# Antibody substitutions against a Vibrionaceae PepSY domain

The target is a PepSY domain-containing protein from Vibrionaceae, possibly just one domain of it. The site is its C-terminal stretch, where a strand leads through a loop into a short helix, mixing charged and hydrophobic side chains.

Target sequence: MLKKSVIYLAALLSIFSQNVLADNHQNGHELVQDIQTADTRIEIDEDQDEVYEAVKLGLIKPFSELYTTVAQDFNGRIIKVELEEDDDEWTYELKIVHNNNVLKVEYNAANLAITEIKGRDIRAALK

Starting antibody Fv: VH: EVQLVESGGGLVQPGGSLRLSCAASEINDDSDLNRWVRQAPGKGLEWVSDILRGIIRTYADSVKGRFSISRDNSKNTMYLQMSDLRAEDTAVYYCARGKEQAPWGADVWGQGTTVTVSS VL: DIQMTQSPASLSASVGDRVTISCQASQDVRDQLNWYQHKPGRAPKLLIFDASNLYTGVPSRFSGSGSGTHFTLTISSLQPEDIATYYCLQDIIPPFTFGGGTKVEIK

Backbone model:
């Protein structure tokens, strides 16, 4: 409590004319990662500005929406999230663990539709 | 009880296209109508494609890139769009349903529709 | 892909005989192995799901056993209506794959 309160207070004191947490060099990687994802490997190869603009244009839904959608679609735990762009189309590639099986799952990043599932025992992992 | 009826088979030249339909008497959820299986003359059964939960598409390697599975829930109908057809695609095509109470191995089948690819 | 090998490819037996058909998977499929009966001109019929569970309406003379990579379908007392080709199917890893079939005939 107190140590975190001090941190928030310090950030507030520095923000009054500012967005110390919202750096204006367009931190797209931070914008898309709008929730904490402990124990998950994150890979975003595209640069900060490109990701930032894509999120603003609705071409990428952020992690909060992604994780909500995945929880509706799958049993198991996300262990890796990769965000990729190809031919102006953005894709999330996930690794999900269920019953000691690792599934590769791909989502269209704009509409969060599943586009691919690979792995063992897919039947048990789908909700 | 669910009944499945395939249609759209016929004679087609190599390189041609054909769309198969599978009409279901009812659909209770997105997993009810989800599978195409085929049997070439003198051969065994071959899984062709699934559409899982009505949206997730998987294909046998022999048809990937040429066949496309889809579903129209408003019509209780599943489709198999076949393109760049080859002689080895000649077969009876069955649609089938997998459901949680019945295994994904398909418990309800149509009677089949015949596709012949010939010069 | 998981390769499914059935044996024998064909067999002939008398009415009342016990018939056993084998299915071998190239990888562990746990219990996700199904058995189908297919008669010419008819739709395939599910007999056994998840290795050993008898599907609704299937006569009790049919049974399945096995796990992992080796599975069997047994007909305890062969009847004339059991003339068909029998297939195993794994549904653990796409592409799902059938065995090559076992043709069963009456002597």
């Amino acid at each position: 409590m107190l140590k975190k309160s001090v941190i928030y207070l310090a950030a507030l004191l520095s923000i009054f004319s500012q967005n110390v947490l919202a750096d204006n060099h367009q931190n797209g990687h931070e914008l898309v990662q709008d929730i904490q994802t402990a124990d998950t490997r994150i890979e975003i190869d595209e640069d900060q500005d490109e990701v930032y603009e894509a999120v603003k244009l609705g071409l990428i839904k952020p992690f909060s929406e992604l994780y909500t959608t995945v929880a509706q679609d799958f049993n198991g735990r996300i262990i890796k999230v990769e965000l990729e762009e190809d031919d102006d189309e953005w894709t999330y590639e996930l690794k999900i663990v269920h019953n000691n099986n690792v599934l590769k799952v791909e989502y269209n990043a704009a509409n969060l539709a599943i586009t691919e599932i690979k792995g063992r025992d897919i039947r048990a992992a789908l909700k | 009880e669910v009944q499945l009826v395939e249609s759209g088979g016929g004679l087609v030249q190599p390189g041609g296209s054909l769309r198969l339909s599978c009409a279901a008497s009812e659909i209770n959820d997105d997993s009810d109508l989800n599978r195409w299986v085929r049997q070439a003359p003198g051969k065994g059964l071959e899984w062709v494609s699934d559409i899982l939960r009505g949206i997730i598409r998987t294909y046998a390697d022999s048809v990937k890139g040429r066949f496309s599975i889809s579903r129209d829930n408003s019509k209780n109908t599943m489709y198999l769009q076949m393109s760049d057809l080859r002689a080895e695609d000649t077969a009876v095509y069955y649609c089938a349903r997998g459901k949680e109470q019945a295994p994904w191995g398909a418990d309800v089948w149509g009677q089949g529709t015949t596709v012949t690819v010939s010069s | 892909d998981i390769q499914m090998t059935q044996s024998p490819a064909s067999l002939s037996a008398s009415v009342g005989d016990r018939v056993t058909i084998s299915c071998q998977a190239s990888q562990d499929v746990r219990d996700q192995l199904n058995w189908y009966q297919h008669k010419p001109g008819r739709a395939p019929k599910l007999l056994i799901f998840d290795a050993s569970n008898l599907y609704t309406g299937v006569p009790s003379r049919f049974s399945g056993s096995g796990s992992g990579t080796h599975f069997t379908l047994t007909i305890s007392s062969l009847q004339p209506e059991d003339i068909a080709t029998y297939y195993c199917l794994q549904d653990i890893i796409p592409p799902f794959t059938f065995g090559g079939g076992t043709k069963v005939e009456i002597k």

Numbering runs sequentially along each chain. All structures and binding outcomes here are computed, and none is measured. Each variant is compared with the template, the best design so far.

## Heavy L52G

Heavy L52, in CDR-H2, grazes target I122 and L126. With glycine here, the design is predicted to bind worse and cannot be placed reliably, so the template stays. The leucine may help cover this hydrophobic patch or steady its own loop.

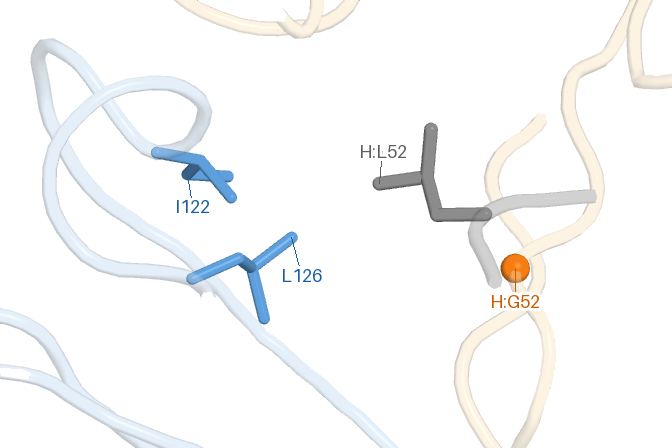
Heavy L52G is overlaid on the template's pose near target I122 and L126, with the old side chain gray, the new orange and the target blue. In every panel, a dashed line is a polar contact in that particular model; the text follows the consensus of the predictions, so the two can differ.

## Light D28L

Light D28, in CDR-L1, makes a backbone hydrogen bond with target R120. The leucine variant underperforms in silico and is dropped. Its pose is uncertain, but an acid plausibly suits a neighboring arginine better than a hydrocarbon does.

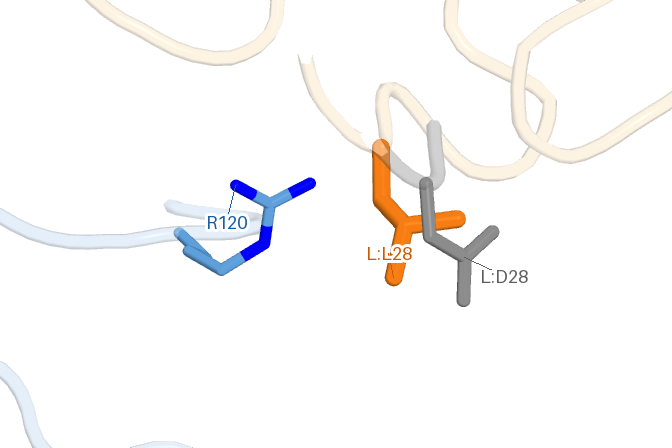
Light D28L is shown with target R120.

## Light Q32R

Light Q32, also in CDR-L1, only brushes target D121 and R123. Arginine comes out far ahead in the prediction and enters the template.

It forms a salt bridge with target D121 and lies against R123, despite their shared charge. Light D28 gains a salt bridge with target R120, while light D91 loses its bridge to R123 and heavy R53 its contact with L126. The new charge pairs probably outweigh these costs.

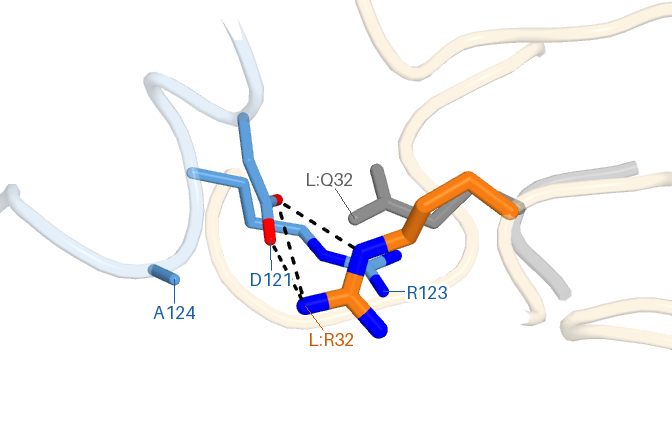
Light Q32R is shown with target D121, R123 and A124.

## Light R32F

Light R32 now pairs with target D121 and rests against R123. Phenylalanine in its place is predicted to bind far worse, and arginine stays. No dependable pose emerges. A ring offers bulk but no salt bridge, which suggests that charge matters here.

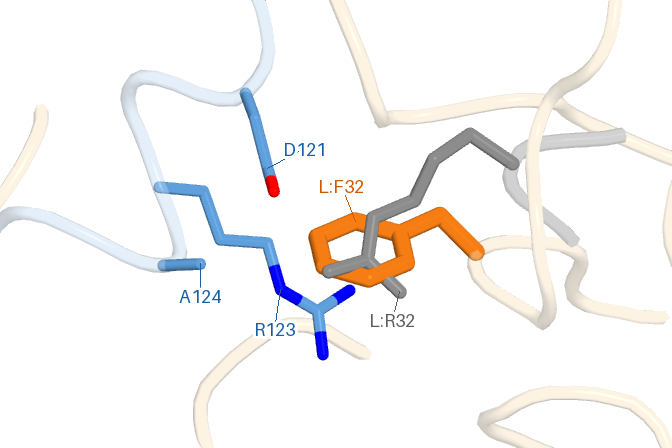
Light R32F is shown with target D121, R123 and A124.

## Heavy P103L + light P94Y

Heavy P103, in CDR-H3, has no lasting target contact, and light P94, in CDR-L3, skims target G119 in the current template. The pair outperforms in silico, and both are kept.

Light Y94 sits against target I122, while heavy L103 still makes no consistent contact. An aromatic ring covering isoleucine is a plausible gain, but replacing either proline could also reshape a loop, so the credit cannot be divided.

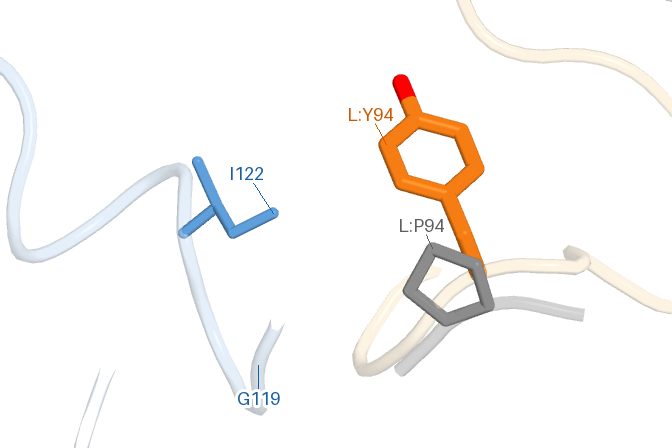
Light P94Y is shown with target G119 and I122.

## Heavy T58H + heavy G98S + light R30G

Heavy T58 (CDR-H2) and G98 (CDR-H3) have no stable target contacts. Light R30, in CDR-L1, bridges to target D121 but lies near the positive R120. This variant is predicted to bind better and becomes the template.

Heavy H58 lightly touches target I117 and I122, heavy S98 stays uninvolved, and light G30 just reaches target R120. Glycine may relieve repulsion while light R32 keeps D121 paired, though no substitution here is tested alone.

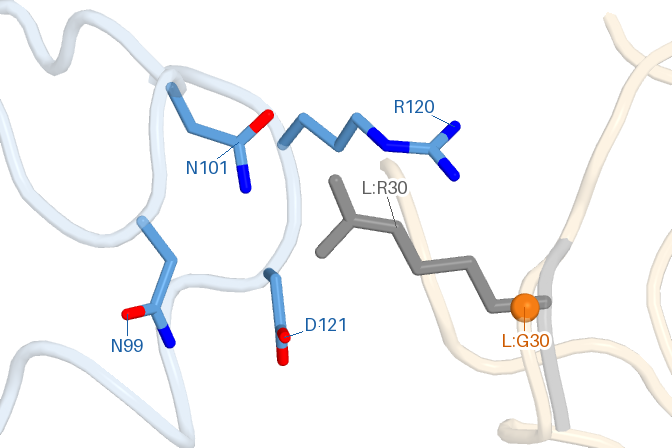
Light R30G is shown with target N99, N101, R120 and D121.

## Heavy R53Q

Heavy R53, in CDR-H2, again lies against target L126 and hydrogen-bonds to the backbone of K127. Glutamine falls far behind in the prediction and is discarded. The pose becomes unreliable, perhaps because the shorter, neutral side chain cannot hold the target's tail.

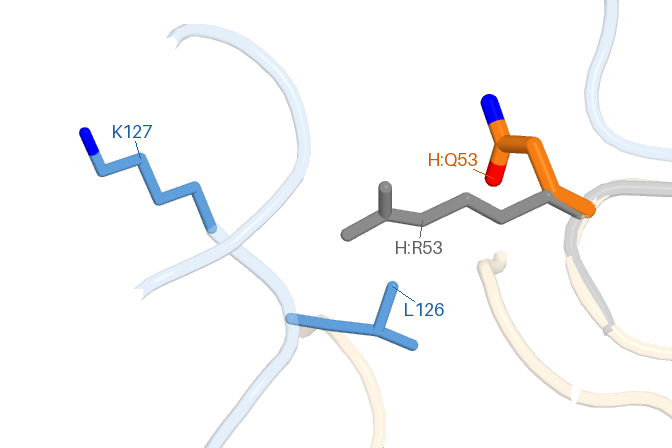
Heavy R53Q is overlaid on the template's pose near target L126 and K127.

## Heavy R53Q + heavy G54L

Here the arginine that meets target L126 and K127 is replaced along with heavy G54, which has no regular target contact. In silico, the pair underperforms by a wide margin, again without a trustworthy pose, and the template stands. Losing the arginine could explain this alone, so little is learned about leucine.

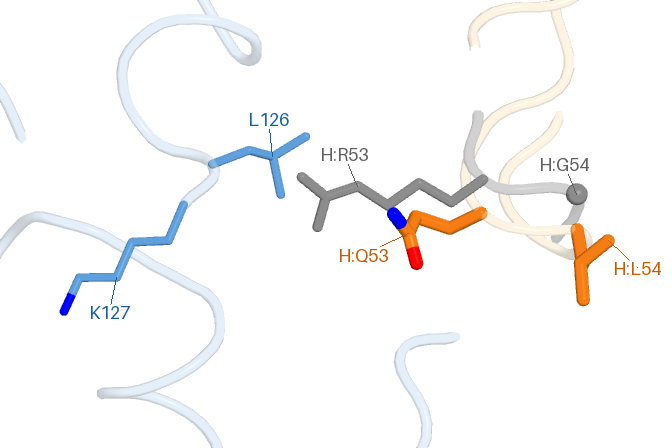
Heavy R53Q + heavy G54L is overlaid on the template's pose near target L126 and K127.

## Light I93E

Light I93, in CDR-L3, rests against target G119 and R120. Predicted binding is about the same with glutamate, so isoleucine remains. Glutamate touches the same residues without forming a salt bridge, and a nearby opposite charge evidently does not guarantee a gain.

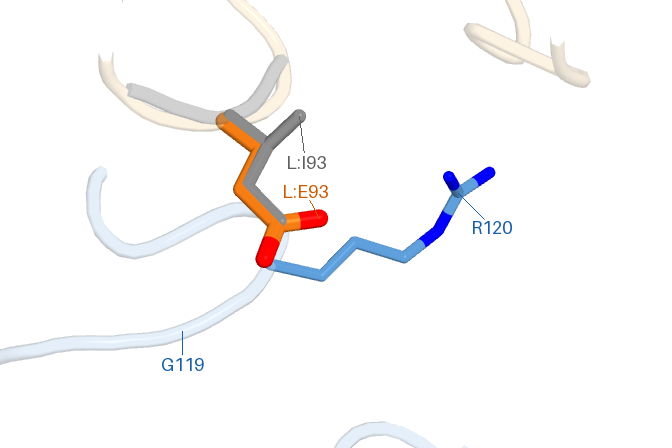
Light I93E is shown with target G119 and R120.

## Heavy K99A

Heavy K99, in CDR-H3, makes no persistent target contact. The alanine variant comes out behind in the prediction and is not kept.

Alanine makes no such contact either, but heavy W104 loses target I122 and L126. Meanwhile, heavy R53 gains a salt bridge with target D73, and light R32 moves away from R123's charge. The lysine may help position CDR-H3 in this template.

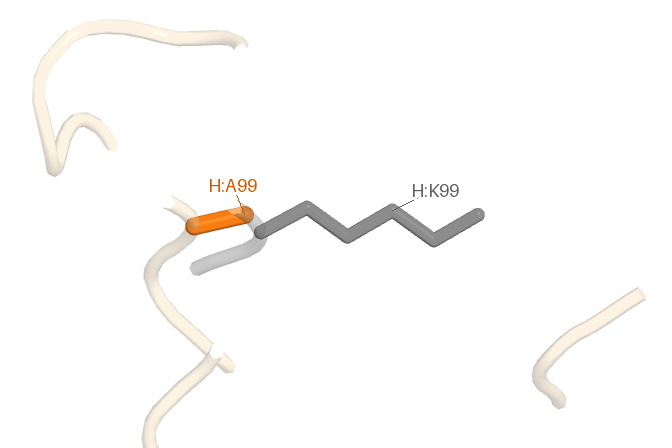
Heavy K99A is shown with the old binder overlaid on the new pose and no target residue close enough to draw.

## Heavy S31K

Heavy S31, in CDR-H1, does not consistently reach the target. Lysine performs about equally in silico, leaving the template unchanged. It grazes target K127, and heavy Q101 gains a hydrogen bond to the backbone of target L126, apparently with little net benefit.

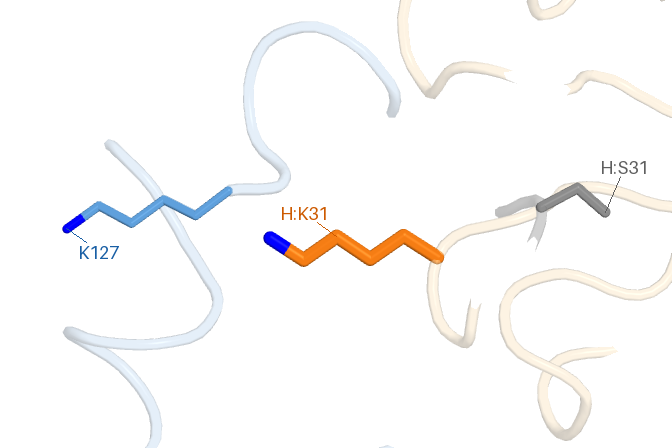
Heavy S31K is shown near target K127, with the old binder overlaid on the new pose.

## Light D28E + light V29Y + light I92Q

Light D28 holds target R120 through a salt bridge and a backbone hydrogen bond, and light V29 brushes the same arginine. Light I92, in CDR-L3, lies against target R120 and D121, bonding backbone to backbone with D121.

The combination is predicted to bind far worse and is dropped. No credible pose results. Longer or more polar side chains may disturb the fit around this target loop, but none can be blamed individually.

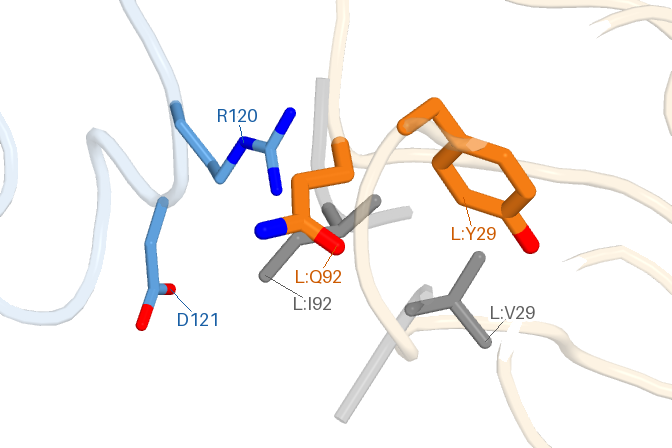
Light I92Q and light V29Y are shown with target R120 and D121.

## Heavy K99A + heavy W104D

Heavy K99 has no direct partner, whereas heavy W104, in CDR-H3, covers target I122, R123 and L126. The pair underperforms in silico, so neither is kept.

Heavy D104 bridges to target R123 but sits near the negative D121. Light R32 and D50 lose their contacts with R123, while heavy L33 and L103 gain contacts there and heavy R53 pairs with target D73. Lost hydrophobic cover may hurt, though K99A alone also falls behind in the prediction.

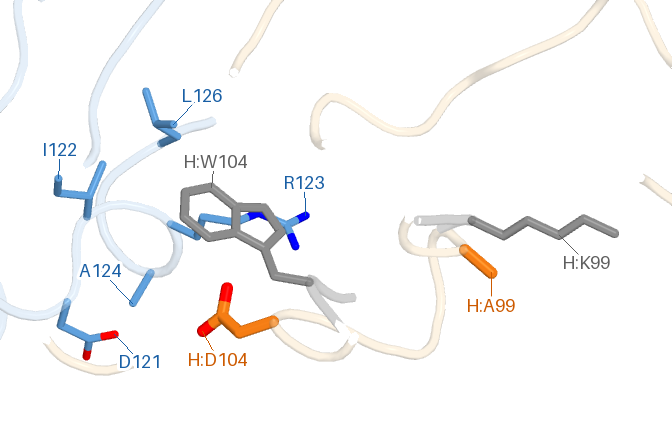
Heavy W104D and heavy K99A are shown with target D121, I122, R123, A124 and L126.

## Heavy S31K + heavy K99A

Neither original residue keeps a target contact. Together the substitutions come out about level in the prediction, and the template stays. Heavy K31 again grazes target K127, and heavy A99 has no steady partner. The added lysine may offset K99A, but the contacts do not explain how.

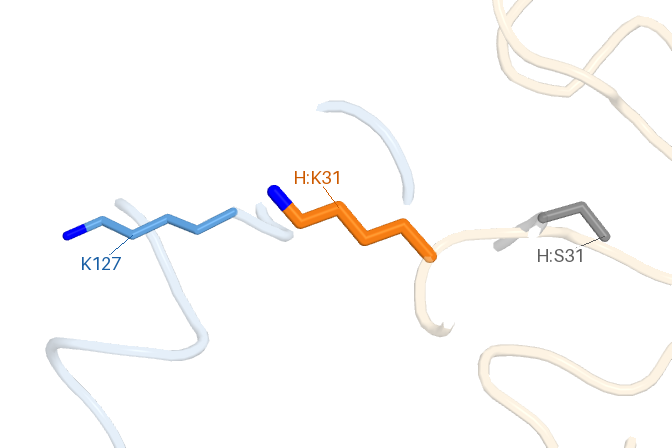
Heavy S31K is shown near target K127, with the old binder overlaid on the new pose.

## The resulting design

The best design carries heavy T58H + G98S + P103L and light R30G + Q32R + P94Y. It is predicted to bind far better than the start, with a confidently modelled interface.

Final sequences: VH: EVQLVESGGGLVQPGGSLRLSCAASEINDDSDLNRWVRQAPGKGLEWVSDILRGIIRHYADSVKGRFSISRDNSKNTMYLQMSDLRAEDTAVYYCARSKEQALWGADVWGQGTTVTVSS VL: DIQMTQSPASLSASVGDRVTISCQASQDVGDRLNWYQHKPGRAPKLLIFDASNLYTGVPSRFSGSGSGTHFTLTISSLQPEDIATYYCLQDIIYPFTFGGGTKVEIK

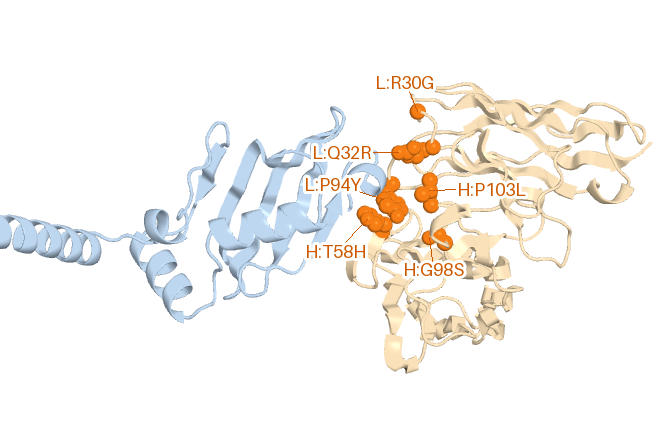
The final complex shows the target in pale blue, the binder in pale orange and the side chains that differ from the start as orange spheres.

## What this target wants

The predictions favor matching the target's alternating charges: aspartate at light 28 for R120, arginine at light 32 for D121, and aspartate at light 50, in CDR-L2, for R123. Light I92 adds a backbone hydrogen bond to D121, while light 93 tolerates isoleucine or glutamate.

The best model also covers the hydrophobic residues. Heavy I56 meets target I114 and I117, light Y94 meets I122, and heavy W104 spans I122 to L126. The predictions favor leucine over glycine at heavy 52, and arginine over glutamine at heavy 53, beside the target's tail.

They argue against hydrophobic replacements at light 28 or 32, removing heavy K99 on its own, and changing light 28, 29 and 92 together as tried here. Evidence on light G30, light Y94 and heavy W104 is less direct, since each position changes only alongside others.